Ranking nanobody variants against a HicB family antitoxin

The binder covers a surface of strands, helices and loops, where hydrophobic side chains lie beside acidic ones. This surface belongs to a bacterial HicB family antitoxin from a type II toxin-antitoxin system, and the binder is a 125-residue nanobody.

Target sequence: MNFYTVILRKSQEYWVSLCLENGLVGQGNSPEEAIDRLQEAIASMEEIYQSDSDVYSGSISIQELHEFLTIEDQEEKTDVYELRKVYA

Starting binder: EVQLVESGGGVVQPGGSLRLSCAASGFVFSVFAMYWYRQAAGIERELIASISPSGSTYYVDSVKGRFTISRDNSENTMYLQMNSLRAEDTGLYYCAKDLTIRKYKSNNVINADYWGQGTLVTVSS

In silico complex, binder last:
Amino acid sequence: MNFYTVILRKSQEYWVSLCLENGLVGQGNSPEEAIDRLQEAIASMEEIYQSDSDVYSGSISIQELHEFLTIEDQEEKTDVYELRKVYA
Amino acid sequence: EVQLVESGGGVVQPGGSLRLSCAASGFVFSVFAMYWYRQAAGIERELIASISPSGSTYYVDSVKGRFTISRDNSENTMYLQMNSLRAEDTGLYYCAKDLTIRKYKSNNVINADYWGQGTLVTVSS
């Protein structure tokens, strides 16, 4: 598999991206920037993972996803989310 | 743009307490795991404690039971309550941001270029 499953949402003045396969997060002023920062984090994780394999392994849980989607919000009626495939 | 500012350090006697704060800005604090590290003179910084966005915590054995990490996502602030301080706790304390929603047990953070300036804790009589 050569792509990642990414959830994008707007948070305050930023866009935030979450990779479901590893729990990494990117942030930017646009969806594209948030994805770019996430891709950089994934590349850095691969280097670190070789020296410490327990740190960044494993897909996020449904509970972790729900926490990510709701952590700042008490009301969910106006949030926009985007699901993307992101190729490495 | 990303800023982390530590405060609350000082000089304290063994057995004393201090509370450190890390004020964060320039990023969405609530979605990142946050870390406290310390660096004693002449050695590399070491992980002390970490906390996930949802409040799940990890402590290294040398501070477990004495230190408590917490966060207030509404105030963009992380804290470290340090009790029963010992001489070996002397050092420069840093907060750090990682690029994940998960807390870690490792000295290796994913290329987090964002470290604070540190706040000095001196435990001496």
């Amino acid at each position: 598999m050569n792509f990642y499953t990414v959830i994008l949402r707007k948070s305050q003045e930023y866009w935030v991206s979450l990779c479901l396969e590893n729990g990494l997060v990117g942030q930017g002023n646009s969806p594209e920037e948030a994805i770019d920062r996430l891709q950089e984090a994934i590349a850095s994780m691969e280097e670190i993972y070789q020296s410490d394999s327990d740190v960044y392994s494993g897909s996020i849980s449904i509970q972790e996803l729900h926490e990510f989607l709701t952590i700042e919000d008490q009301e969910e009626k106006t949030d926009v989310y985007e699901l993307r495939k992101v190729y490495a | 743009e990303v800023q982390l500012v530590e405060s609350g350090g000082g000089v304290v006697q063994p057995g004393g307490s201090l509370r450190l704060s890390c004020a964060a800005s320039g990023f969405v604090f609530s979605v990142f795991a946050m870390y406290w590290y310390r660096q004693a003179a002449g050695i590399e910084r070491e992980l002390i404690a970490s906390i996930s966005p949802s409040g799940s915590t990890y402590y290294v054995d040398s501070v477990k039971g004495r230190f408590t990490i917490s966060r207030d996502n509404s105030e963009n602030t992380m804290y470290l309550q340090m009790n029963s301080l010992r001489a070996e706790d002397t050092g420069l304390y840093y907060c750090a941001k990682d690029l994940t929603i998960r807390k870690y047990k490792s000295n290796n953070v994913i290329n987090a270029d964002y470290w604070g300036q540190g706040t000095l804790v001196t435990v001496s009589s």

All structures and binding effects here are computed, not measured. Numbering runs sequentially along each chain, without an antibody scheme. Changed residues belong to the binder, and the partners they touch belong to the target. Each variant is made from, and compared with, the best design so far, called the parent.

1. Val28 in CDR1 rests against the target's Ser11, Tyr14 and Val16, and Pro53 in CDR2 against Ile71. What do aspartate in place of Val28 and tyrosine in place of Pro53 do to affinity? They are predicted to lower it. Asp28 hydrogen-bonds to Ser11 but leaves Tyr14 and Val16, while Tyr53 bonds to Glu67 and the Glu64 backbone. The polar gains may not repay the lost hydrophobic packing.

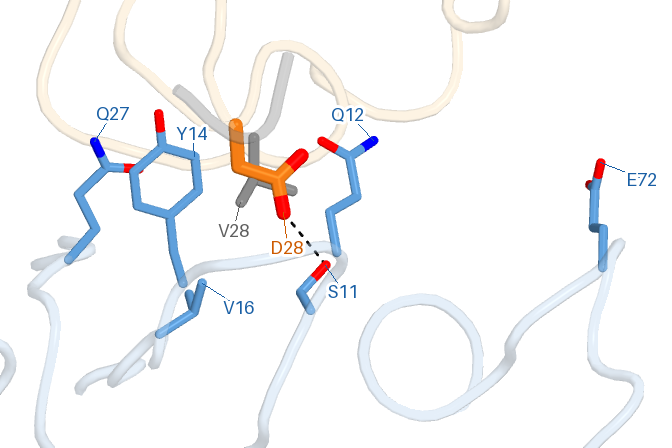
Aspartate (orange) in place of Val28 (gray), with target residues including Ser11, Tyr14 and Val16 in blue. Dashes in these pictures mark polar contacts in a single prediction; some don't hold up in repeat predictions, and the text doesn't count them.

2. Pro53 touches Ile71, and Asn111 in CDR3 only grazes Ile48. With phenylalanine in place of Pro53 and leucine in place of Asn111, would the binder lose grip? No, its predicted grip tightens, and this variant becomes the parent. Phe53 lies against Glu67, Phe68 and Ile71, and Leu111 against Ser44, Met45, Ile48 and Tyr56. Both plausibly bury more nonpolar surface, though this pairing cannot separate their shares.

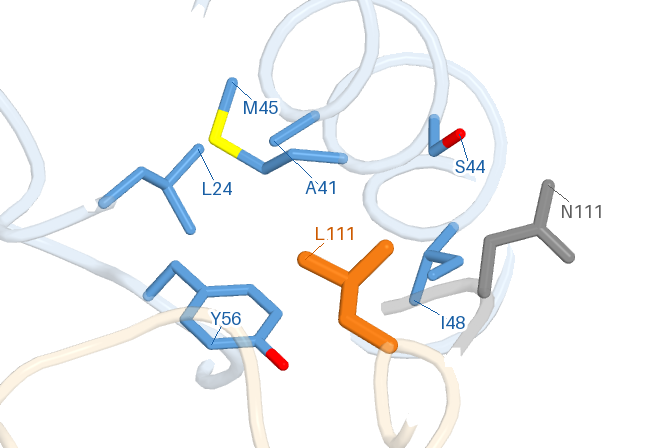
Leucine in place of Asn111, with the target's Ser44, Met45, Ile48 and Tyr56.

3. Phe32 in CDR1 sits on Val25. With tyrosine in place of Phe32, does the variant bind more tightly than the parent? No, about as tightly in the prediction, so the parent stays. The ring still covers Val25, and a new hydrogen bond to Gln27 brings no evident net benefit.

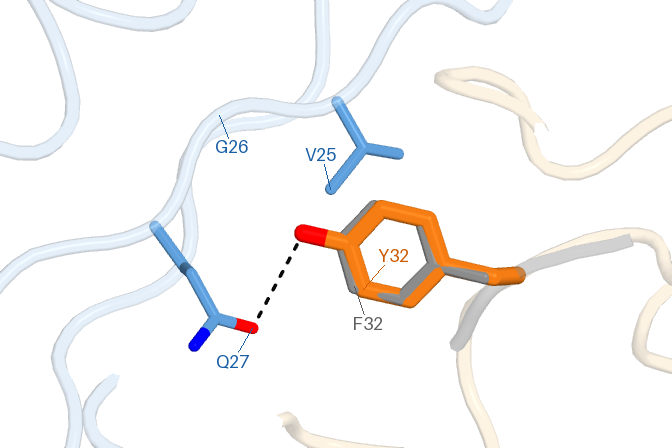
Tyrosine in place of Phe32, with the target's Val25 and Gln27.

4. Val31 in CDR1 contacts Val16 and Phe68, while Ile101 in CDR3 contacts Leu18, Gly23 and Glu64. Is it fair to claim that serine in place of Val31 and methionine in place of Ile101 make a better binder? No, predicted binding is worse. Ser31 trades its packing for a hydrogen bond to Arg9, whereas Met101 keeps Leu18 and reaches Ile60 and Phe68. Losing valine's nonpolar contacts may be the cost, but neither change is tested alone.

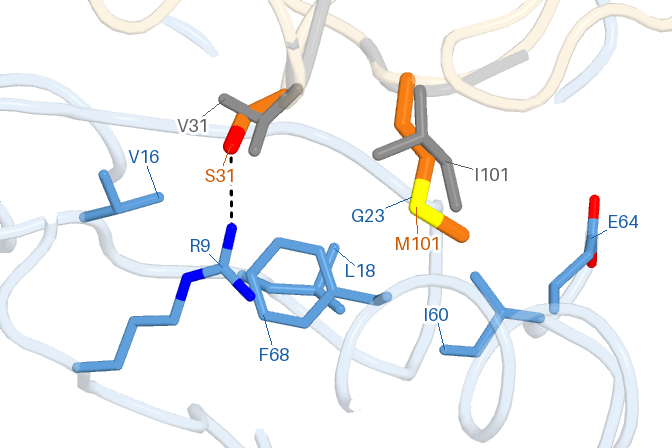
Methionine in place of Ile101 and serine in place of Val31, with the target's Arg9, Val16, Leu18 and Phe68.

5. The parent's Phe32 still covers Val25. Is aspartate in place of Phe32 an improvement or a regression? A large regression in predicted binding. Asp32 hydrogen-bonds to Gln27 but gives up Val25. Tyrosine bonds to the same partner without penalty, which suggests that this spot needs nonpolar cover and tolerates a negative charge poorly.

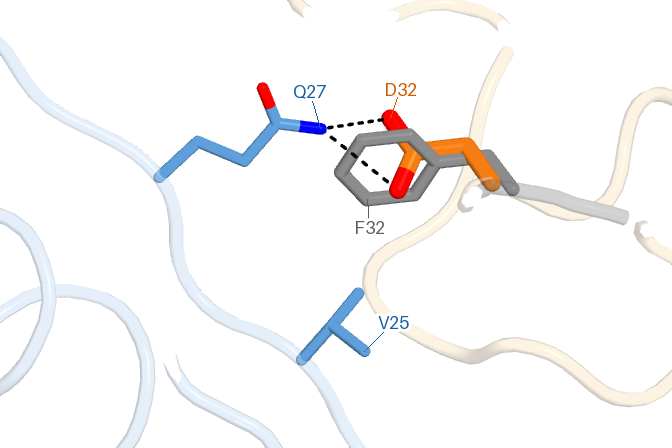
Aspartate in place of Phe32, with the target's Val25 and Gln27.

6. Phe53 lies against Glu67, Phe68 and Ile71. What does arginine in place of Phe53 do to affinity? It lowers predicted affinity sharply. Arg53 reaches Glu67 and Ile71, but both it and the binder's Val31 are out of contact with Phe68. Despite the nearby glutamates, a flexible positive side chain seems a poor substitute for ring-to-ring packing.

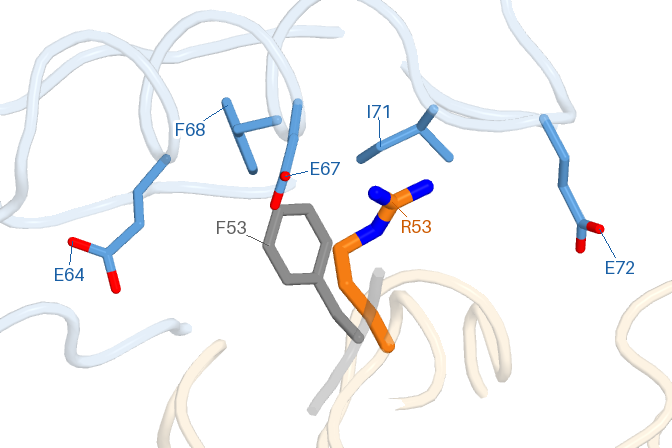
Arginine in place of Phe53, with the target's Glu67, Phe68 and Ile71.

7. With serine in place of Phe53, the ring that meets Glu67, Phe68 and Ile71, would the binder lose grip? Yes, its modelled grip loosens. Ser53 merely brushes Ile71, probably being too short to cover the patch. The penalty is smaller than with arginine, perhaps because there is no bulky charged group to accommodate.

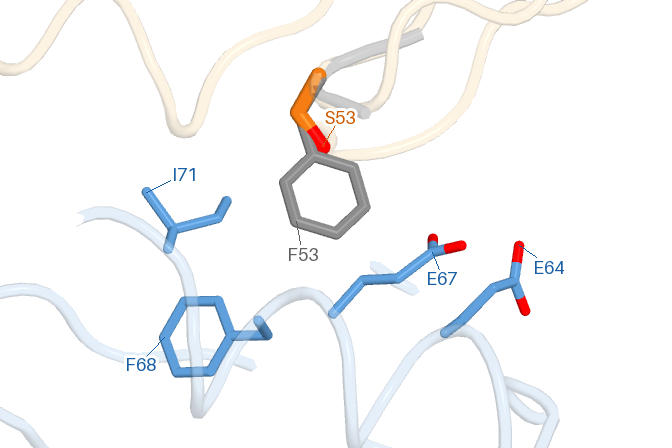
Serine in place of Phe53, with the target's Glu67, Phe68 and Ile71.

8. Ser54 in CDR2 hydrogen-bonds to Glu67. Arg102 in CDR3 bonds to the backbone of Ser57, Gly58 and Ser59, touches Ile60 and forms a salt bridge with Glu64. Do lysine in place of Ser54 and leucine in place of Arg102 give tighter binding than the parent's? No, the variant is predicted to bind less tightly. Lys54 leans on Glu67, and Leu102 on Gly23 and Ile60. This packing apparently cannot replace the hydrogen bonds and salt bridge.

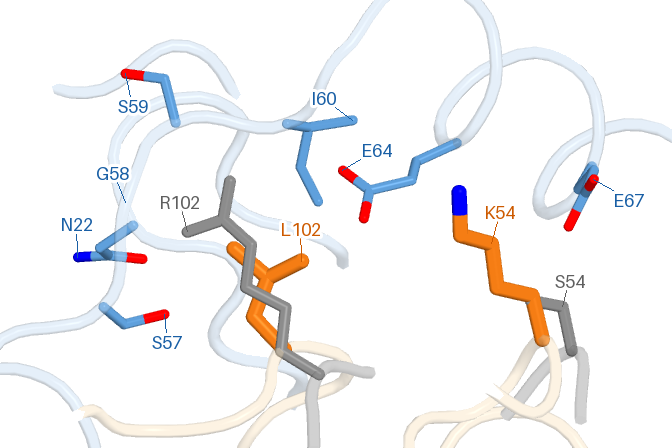
Leucine in place of Arg102 and lysine in place of Ser54, with the target's Gly58, Ser59, Ile60, Glu64 and Glu67.

9. Phe53 meets Glu67, Phe68 and Ile71, while Leu111 meets Ser44, Met45, Ile48 and Tyr56. Is arginine in place of Phe53, with valine in place of Leu111, an improvement or a regression? A large computed regression. Arg53 again misses Phe68, and the shorter Val111 keeps only Ile48 and Tyr56. Arginine alone already carries a heavy penalty, so valine's effect is unclear.

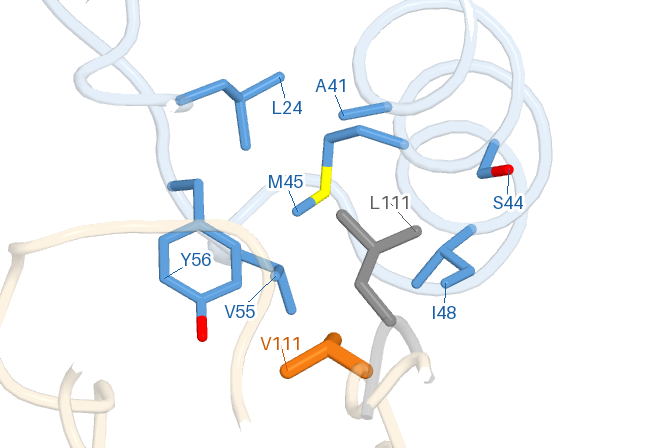
Valine in place of Leu111, with the target's Ser44, Met45, Ile48 and Tyr56.

10. Thr100 in CDR3 hydrogen-bonds to the Gly23 backbone and touches Leu24 and Tyr56, and Phe53 covers the Phe68 patch. Would you agree that histidine in place of Phe53 and valine in place of Thr100 make a better binder? The prediction disagrees: binding is far worse. His53 bonds to Glu67 but loses Phe68, and Val100 touches Gly23 and Leu24 without the hydrogen bond. The loss of Phe68 echoes other replacements of Phe53, though valine may contribute too.

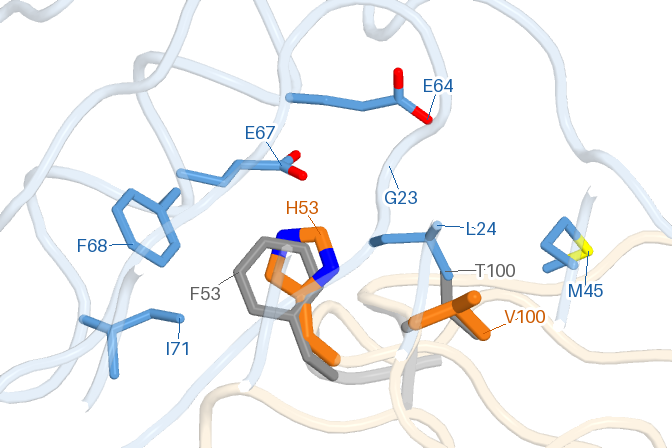
Valine in place of Thr100 and histidine in place of Phe53, with the target's Gly23, Leu24, Glu67 and Phe68.

11. The binder's Gly26 in CDR1 skims Tyr14 and Gln27. What does aspartate in place of Gly26 do to affinity? It leaves predicted affinity about unchanged, and the parent stays. Asp26 makes the same faint contacts, probably lying too near the rim to matter.

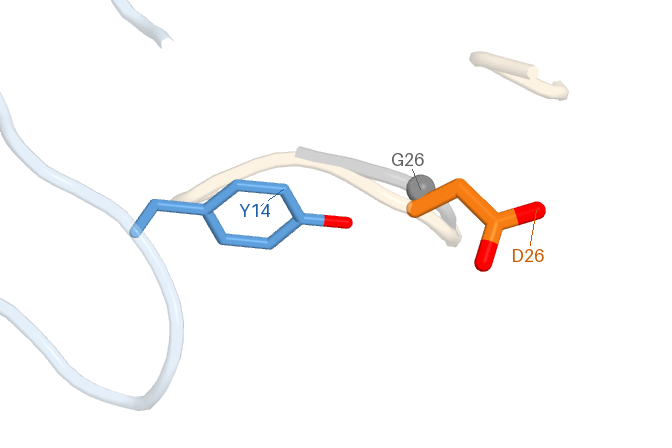
Aspartate in place of the binder's Gly26, with the target's Tyr14.

12. Thr100 contacts Gly23, Leu24 and Tyr56, and Tyr104 in CDR3 rests on Val55 and Tyr56. With aspartate in place of both Thr100 and Tyr104, would the binder lose grip? Yes, its predicted grip loosens greatly. Asp100 finds no lasting partner, and Asp104 hardly reaches Glu40. The binder shifts, and its Leu99 loses a backbone hydrogen bond with Val25. Two carboxylates likely suit this largely nonpolar stretch poorly.

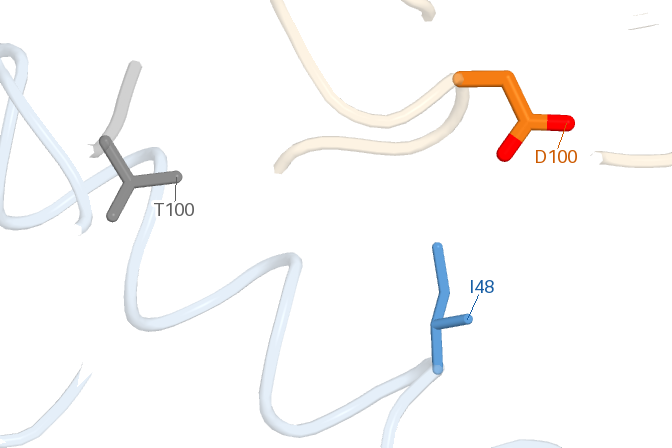
Aspartate in place of Thr100, with the parent overlaid on the new pose and the target's Ile48 shown.

13. Ile101 contacts Leu18, Gly23 and Glu64, and Ile110, also in CDR3, contacts Ile48. With leucine in place of Ile101 and arginine in place of Ile110, does the variant bind more tightly? No, computed binding is about level, so neither change is kept. Leu101 touches Leu18 and Val25 and preserves the backbone bond with Gly23. Arg110 retains Ile48, adding a salt bridge to Glu47 and a hydrogen bond to Ser51. Losses elsewhere, including the bond from the binder's Asp98 to Tyr56, may offset these gains.

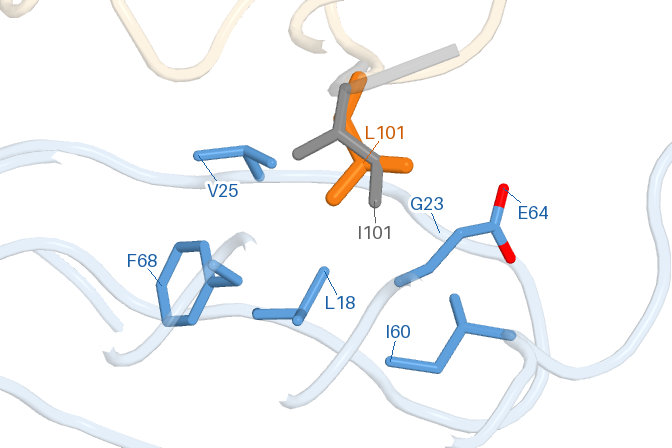
Leucine in place of Ile101, with the target's Leu18, Gly23 and Val25.

14. Thr100 bonds to the Gly23 backbone and leans on Leu24 and Tyr56. Is glycine in place of Thr100 an improvement or a regression? An improvement in predicted binding, and this variant becomes the parent. Gly100 itself scarcely meets the target, so its contacts do not explain the gain. Glycine's flexibility may let CDR3 settle better: the binder's Leu99 gains Leu24, Asn108 bonds to Ser51 and Leu111 reaches Val55, although some other contacts lapse.

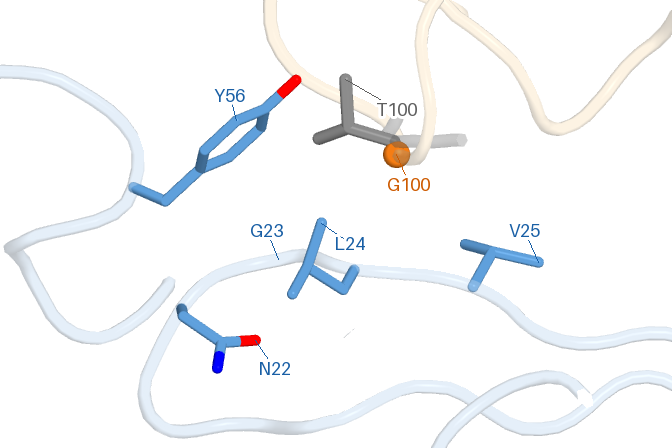
Glycine in place of Thr100, with the target's Gly23, Leu24, Val25 and Tyr56.

15. Ile101 touches Leu18 and pairs with the Gly23 backbone, while Arg102 engages Gly58, Ser59, Ile60 and Glu64. Can asparagine in place of Ile101 and threonine in place of Arg102 be said to make a better binder? No, it is expected to bind worse. The pose moves, with Asn101 meeting Leu24 and Ser57 and Thr102 taking over the Gly23 pairing. The loop appears to slip by one residue, sacrificing the Leu18 contact and the Glu64 salt bridge.

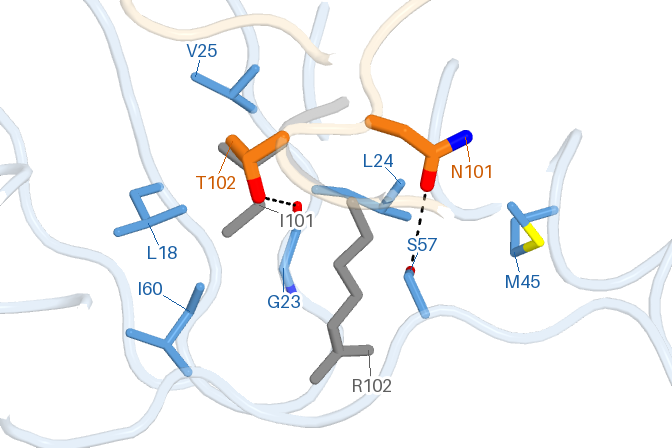
Threonine in place of Arg102 and asparagine in place of Ile101, with the parent overlaid on the new pose beside the target's Leu18, Gly23, Leu24 and Ser57.

16. Leu99 in CDR3 touches Leu24 and Tyr56 and pairs with the Val25 backbone, and Arg102 holds Gly58, Ser59, Ile60 and Glu64. What do tyrosine in place of Leu99 and proline in place of Arg102 do to affinity? They lower modelled affinity greatly. Tyr99 keeps the backbone pairing and meets Leu24, Ala41 and Met45, but Pro102 has no stable contact. Losing arginine's network and stiffening the loop are plausible causes, though tyrosine's part is unresolved.

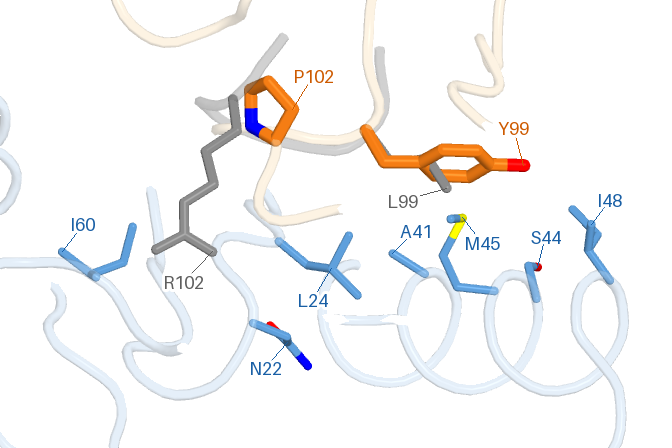
Tyrosine in place of Leu99 and proline in place of Arg102, with the target's Leu24, Ala41, Met45 and Ile60.

Variant 14 ranks best overall, with far better predicted binding than the start and a confidently modelled interface. It carries phenylalanine in place of Pro53, glycine in place of Thr100 and leucine in place of Asn111.

Final binder: EVQLVESGGGVVQPGGSLRLSCAASGFVFSVFAMYWYRQAAGIERELIASISFSGSTYYVDSVKGRFTISRDNSENTMYLQMNSLRAEDTGLYYCAKDLGIRKYKSNNVILADYWGQGTLVTVSS

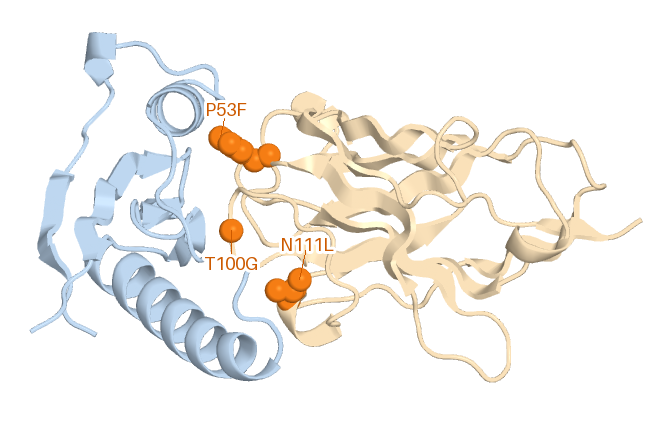
The final complex, with the target pale blue, the binder pale orange and the side chains that differ from the start as orange spheres.

The predictions favor a binder whose CDR3 pairs backbone to backbone with the target's Val25 and Gly23, through positions 99 and 101. Around that pairing they favor glycine at 100, a hydrophobic residue such as isoleucine at 101, and arginine at 102 to link the target's loop backbone with Glu64. The binder's Tyr104 and Leu111 cover Val55 and Tyr56, with leucine also reaching Ile48. Apart from glycine, these preferences rest on paired changes.

Single changes give firmer support for phenylalanine at binder position 53, against Phe68, and an aromatic ring at 32, over Val25. Position 26 tolerates aspartate, and 110 appears to accept arginine. The predictions argue against trading nonpolar cover for small polar or charged side chains, even when a hydrogen bond results, and against changes that displace CDR3 from its backbone pairing.